Our target was an Lrp/AsnC family transcriptional regulator from Alphaproteobacteria: MSTPPKLDAIDRRIIDILQKDASLSIQKVGEMVGLSQNACWRRIKTMEDEGVLKARVAVFDAEKLGYPLTVFAILRVREHSADWYKKFVSQIVSRPEVVEFYRMSGDVDYMAKLVVRDVRHYDEIYKEIVKIGPLLDVSASFAMEDIKNTTAVPVEES

We started from this minibinder of 77 residues: GYKQRLTIVIRREEADEVISELRANGAEAEIIPNPYFEKNFPNFVEVYIATMGFLTDRAVDIINEHVHVLTEEDDVR

Here is the predicted structure of the unmutated complex.
Amino acid sequence: MSTPPKLDAIDRRIIDILQKDASLSIQKVGEMVGLSQNACWRRIKTMEDEGVLKARVAVFDAEKLGYPLTVFAILRVREHSADWYKKFVSQIVSRPEVVEFYRMSGDVDYMAKLVVRDVRHYDEIYKEIVKIGPLLDVSASFAMEDIKNTTAVPVEES
Amino acid sequence: GYKQRLTIVIRREEADEVISELRANGAEAEIIPNPYFEKNFPNFVEVYIATMGFLTDRAVDIINEHVHVLTEEDDVR
């Protein structure tokens, strides 16, 4: 049984603001939600201490950084031993081009999202992954249109 | 062996040549029928590509030269 963090309506408004624009000063966020700067700071600090605010990062356009191609790779692997799993996961997550990596339920084993320079770059990464051990199947789909890509998580209604 | 599969979008007028050249380089290649996609992006097609193991260097070059990421200009919706 899990209990969600104790977030009130003001906390949820702060979260919604910060997920859209974290460059705002604490004073400005406070004004928007009806808090003093110090009161707003304390709420945000509490969120950070409790792990509700897990990271503060800038988000950049991958295409403008030289990675215009997004690839979704679905992998099925032959080997399932714990030792192979640790080696496989470690080598994949060490690749900076791999921006998401999931172990999947169902008929496939893993899903990866990659940002790459071009198809040649993807092919190079693919060849390195295969060296870890034989795969059964890899299906790669290239993102045709980026319709929505957000880090924002819905906030609980009061 | 194992099977590698890719699905890409290329320009329709290039598709016959791309598919022919991929097949000449040992890959399976076919247009995927997709009526919704074809209605909205009539100058483009989806192509399924498959091979056992690795694509040849030539096949990678062909794919890299033709793969297209859709833009607002491509959309006739």

The site had two neighbouring parts. The binder's first strand paired with a target strand through backbone hydrogen bonds at V138 and A140, while its side chains reached the target's F142 and M144. Alongside, the binder's third helix and a nearby loop covered a target helix carrying V119, R120, D123 and Y126.

Every structure and every effect on binding that follows was predicted by computer, and none was measured. Each mutant was built on, and compared with, the best design up to that point, which I'll call the reference.

## V9I

With V9I, the predicted result was essentially no change in binding. This valine in the binder's first strand rested against the target's M144, and the slightly larger isoleucine did the same, although the binder's E46 lost touch with that methionine. The starting design remained the reference.

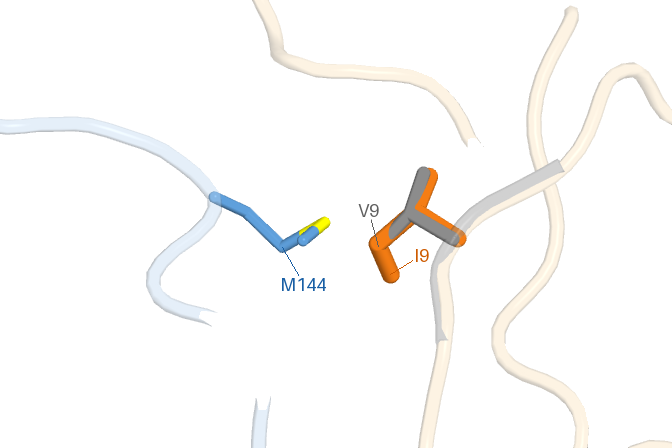
V9I beside the target's M144, with the old side chain gray, the new one orange and the target blue. These views use one predicted model apiece and draw its polar contacts as dashes; only those that persist from model to model count as bonds in the text.

## G1Y

The G1Y mutant's computed affinity stayed about level with the reference. The glycine at the binder's N terminus had only grazed the target's R78, and tyrosine, for all its size, found no lasting partner. Glycine stayed.

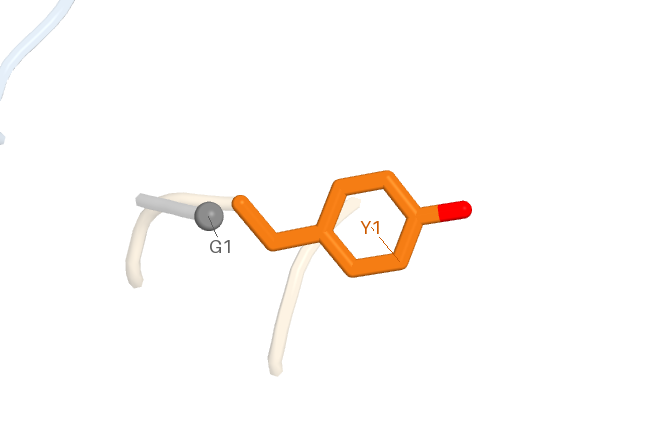
G1Y, with no target residue near enough to draw.

## L6K and T7I

With L6K and T7I together, modelled binding appeared diminished. In the binder's first strand, L6 had leaned on the target's F142, and T7 had paired backbone to backbone with A140. The mutant could not be placed reliably and was dropped. A charge beside a phenyl ring was a plausible culprit, but neither mutation was tested alone.

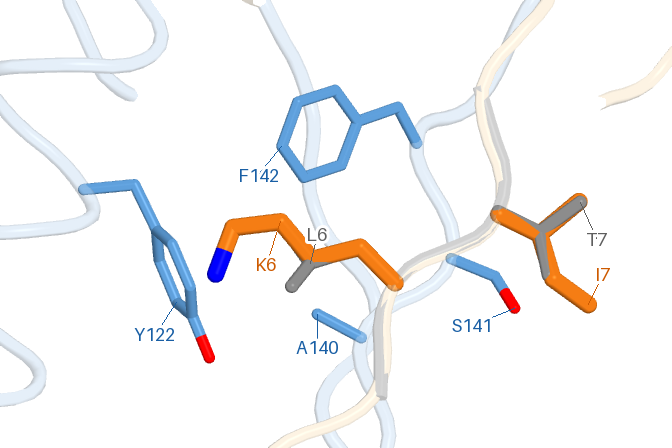
L6K and T7I with the target's Y122, A140, S141 and F142.

## L70R

Once L70R was made, binding was predicted to be better. The leucine, in a binder loop, had both a backbone hydrogen bond and a packing contact with the target's M144, which arginine merely brushed. The binder's V67 now reached the target's F142, and its V69 the target's L69, while its L6, F37 and E46 lost contacts. This mixed exchange did not clearly explain the gain, but the mutant became the reference.

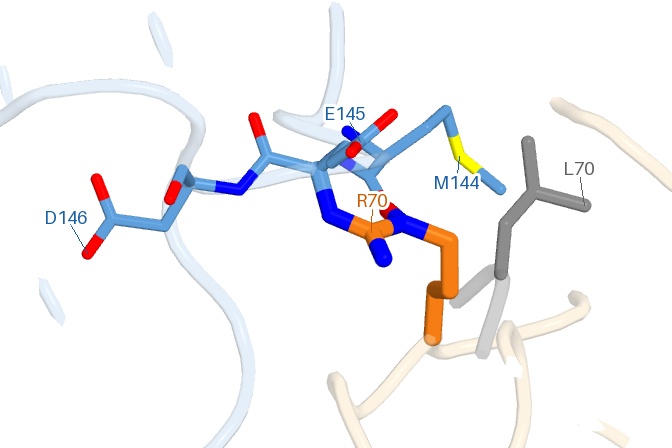
L70R with the target's M144, E145 and D146.

## T71Y

Under T71Y, predicted binding was preserved. The binder's loop threonine had no stable contact, whereas tyrosine lay against the target's M144. An added contact evidently did not guarantee an advantage, and the mutation was not kept.

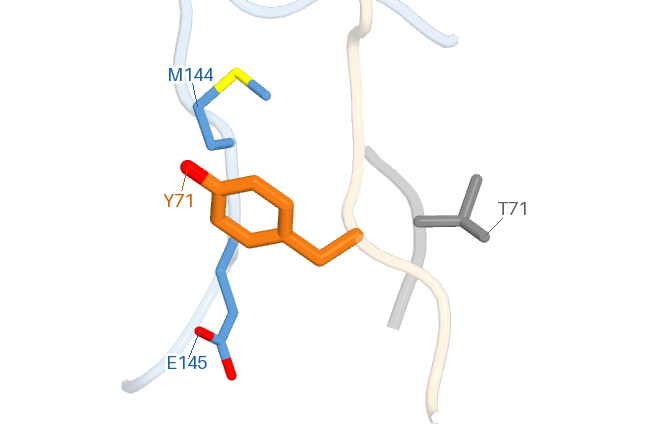
T71Y near the target's M144 and E145, with the old binder laid onto the new pose.

## V60N

When the binder took on V60N, the computed result was weaker binding. The valine, in the third helix, had nestled against the target's V119, R120 and D123. Asparagine kept only D123, to which it hydrogen-bonded, and the binder's D57 lost its salt bridge and hydrogen bond to the target's R120. New hydrogen bonds, here and elsewhere, apparently could not repay those losses, so valine stayed.

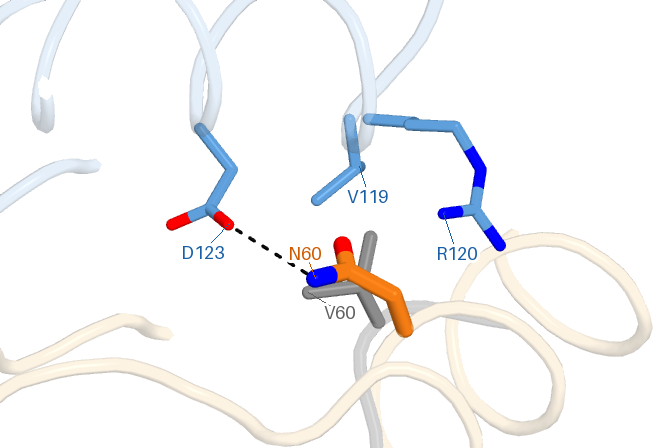
V60N with the target's V119, R120 and D123.

## V60T and I63H

The predicted affinity of the mutant carrying V60T and I63H sank far below the reference. Both original residues, on the binder's third helix, had touched the target's V119, and no dependable bound arrangement emerged without them. More polar side chains probably suited that nonpolar spot badly, though I couldn't divide the blame. Both were discarded.

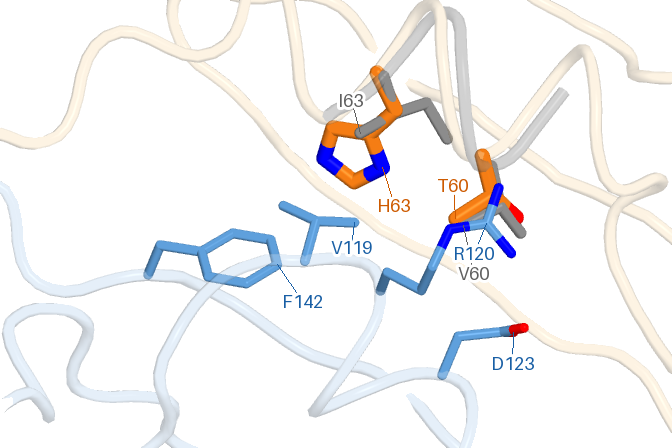
V60T and I63H with the target's V119, R120, D123 and F142.

## V60Y

In the presence of V60Y, modelled binding appeared greatly diminished. Valine had fitted against the target's helix, but with tyrosine the binder's placement became uncertain, perhaps because the ring was too large. Taken with the asparagine result, this suggested that position 60 needed something both compact and nonpolar. The reference stood.

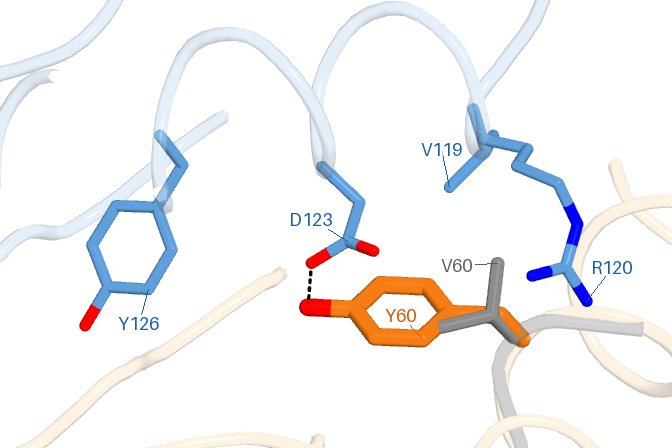
V60Y with the target's V119, R120, D123 and Y126.

## V69M

With V69M in place, binding was expected to be comparable. Methionine in this binder loop met the target's L69, just as valine had. Nearby, the binder's L6 replaced its V67 against the target's F142, and its Y2 slipped off the target's L135. The mutation was left behind.

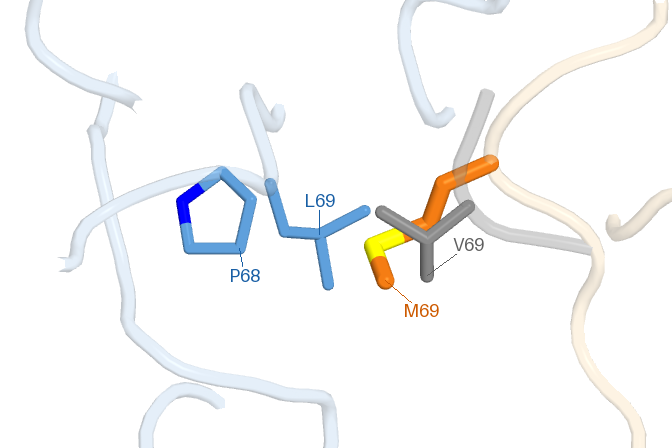
The binder's V69M with the target's P68 and L69.

## V69A and T71Y

Computed binding held steady under V69A and T71Y. The binder's new alanine only skimmed the target's L69, A143 and M144, while the tyrosine again settled on M144. Since T71Y alone had been neutral, close packing at binder position 69 seemed dispensable. Neither mutation went forward.

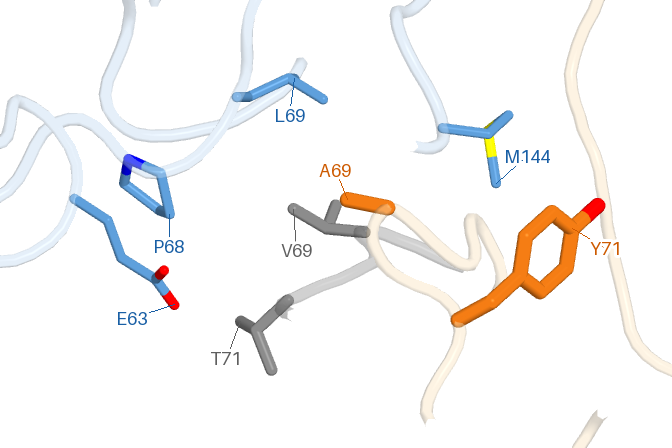
V69A and T71Y with the target's E63, P68, L69 and M144.

## Y2V

Giving the binder Y2V produced a large predicted improvement in binding. Just ahead of the first strand, tyrosine had lain against the target's Y126, V130, L135 and L136. Valine touched V130, L135 and D137, and the binder's K3 and R5 also gained packing against D137. My reading was that the smaller, branched side chain let this end of the strand sit closer to its partner. This mutant became the reference, with L70R already in it.

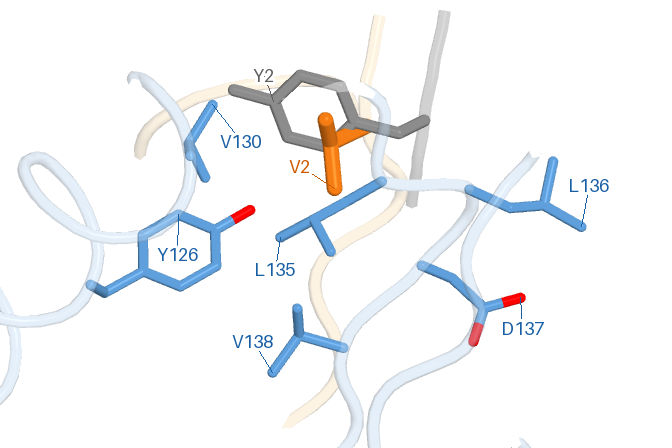
Y2V with the target's Y126, V130 and L135 through V138.

## K3G

The K3G mutant's predicted affinity fell below the reference. Glycine kept this strand position's backbone hydrogen bonds to the target's L136 and V138, but lost lysine's packing against D137. Glycine also makes a backbone more flexible, which may have made strand pairing costlier. Lysine was retained.

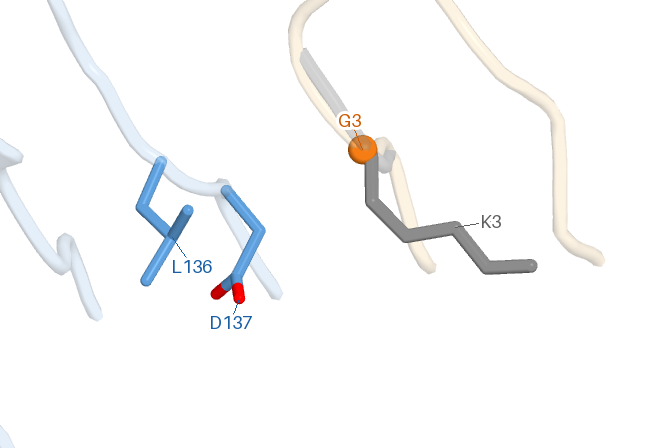
K3G with the target's L136 and D137.

## E72H

With E72H present, modelled binding appeared unaffected. The glutamate, in the binder's fourth helix, had sat against the target's E145, one negative charge beside another. Histidine made no persistent contact, so any relief from repulsion may have been offset by lost packing. The reference did not change.

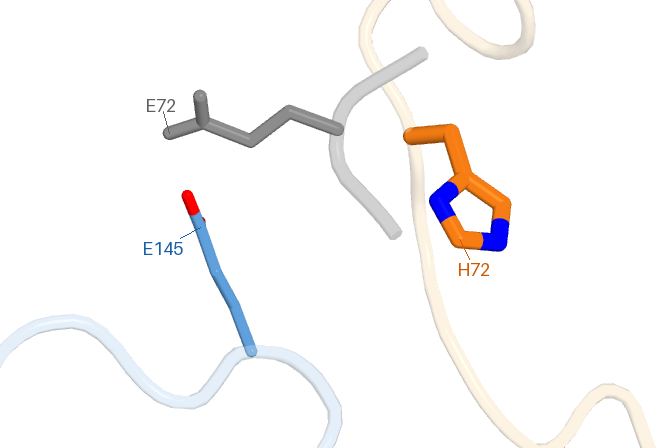
E72H with the target's E145.

## V9A

After V9A, binding was predicted to be much the same. Even alanine reached the target's M144 from the first strand, and the binder's F37 regained contact there. Position 9 had now tolerated both a larger and a smaller nonpolar side chain, and it remained valine.

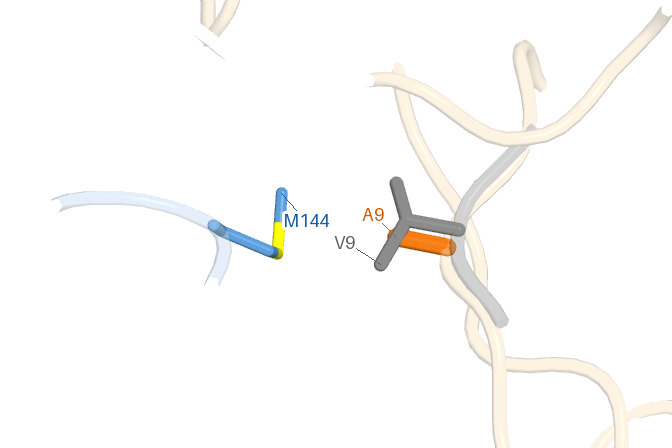
V9A with the target's M144.

## F54Y

Under F54Y, computed binding was maintained. From this binder loop, either ring lay across the target's Y126, K127 and V130. The extra hydroxyl seemed to add little, and phenylalanine stayed.

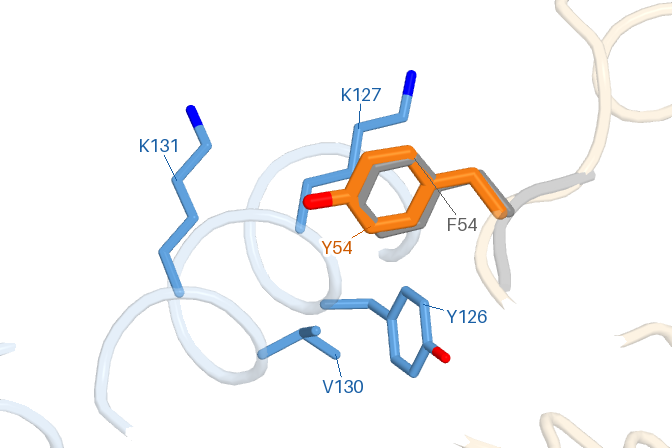
F54Y with the target's Y126, K127, V130 and K131.

## T7L

Introducing T7L brought no real change in predicted binding. This binder strand residue held the target's A140 through its backbone, which leucine did equally well. That tolerance hinted that L6K had been the trouble in the earlier pair, although leucine and isoleucine differ in shape. Threonine was kept.

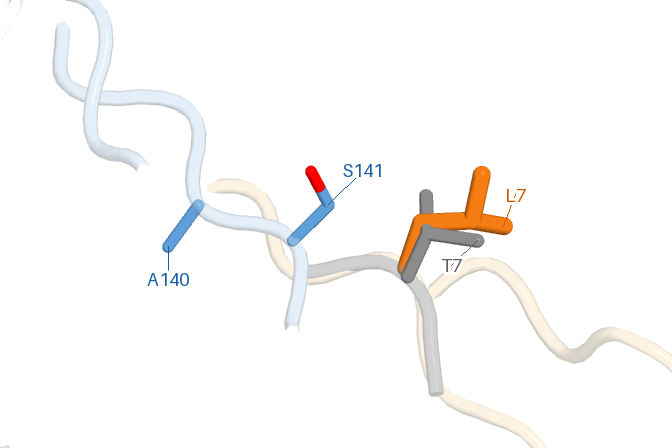
T7L with the target's A140 and S141.

## R5N

The R5N mutant's expected affinity remained close to the reference. In the binder's first strand, asparagine gave up arginine's salt bridge to the target's D137 and gained a hydrogen bond to S139, while backbone pairing with V138 and A140 survived. The salt bridge therefore looked replaceable, but the mutation was not adopted.

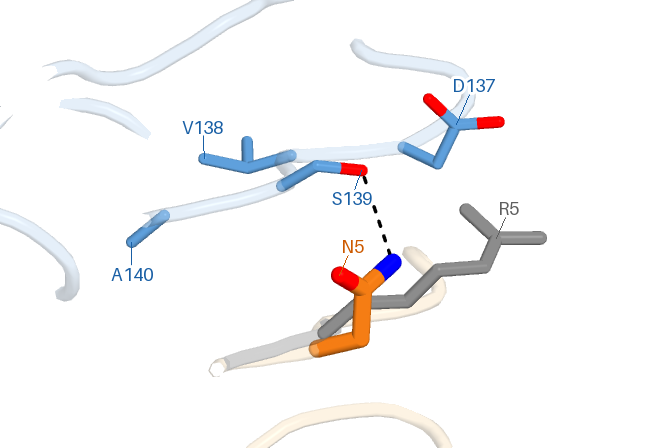
R5N with the target's D137, V138, S139 and A140.

## R5T and V67I

In the presence of R5T and V67I, modelled binding appeared enhanced. Threonine, like asparagine, kept the strand pairing and traded the salt bridge for a hydrogen bond to the target's S139. In the loop after the third helix, isoleucine touched the target's V119 and F142, as valine had. The binder's L6 returned to F142, while its K3 left D137. Threonine's liking for strands or isoleucine's extra bulk could have helped, but neither was tested separately. Both were carried forward.

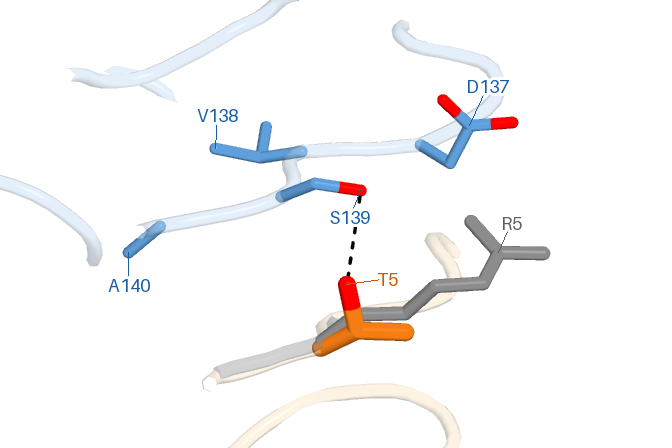
R5T with the target's D137, V138, S139 and A140.

## The resulting design

That last mutant was the best overall, combining Y2V, R5T, V67I and L70R: GVKQTLTIVIRREEADEVISELRANGAEAEIIPNPYFEKNFPNFVEVYIATMGFLTDRAVDIINEHIHVRTEEDDVR

It was predicted to bind far better than the starting design, and its interface was modelled with confidence. Here the binder's R70 packed against and hydrogen-bonded to the target's M144, and also formed a salt bridge with E145.

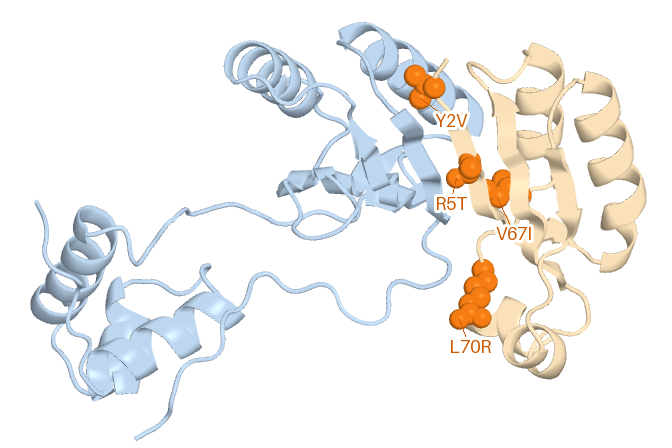
The whole final complex, with the target pale blue, the binder pale orange and the side chains that differ from the start as orange spheres.

So what did this target want? The predictions favored a binder strand paired with the target's L136, V138 and A140. Along that stretch of the binder they preferred valine to tyrosine at position 2 and lysine to glycine at 3, and accepted a small hydrogen-bonding residue at 5. Nonpolar side chains at 6 and 8 covered the target's F142.

Against the target's helix, they favored a compact valine at binder position 60, with isoleucines at 63 and 67, all gathered around the target's V119. The best design also kept an aromatic ring at 54 and two acids, D57 and D61, facing the target's R120, though those acids were never varied. Arginine was preferred to leucine at 70.

The predictions argued against polar or bulky residues at binder position 60, glycine at 3 and, less certainly, a charge at 6. The substitutions tried at 1, 7, 9, 69, 71 and 72 made little difference on their own, even when they added a contact.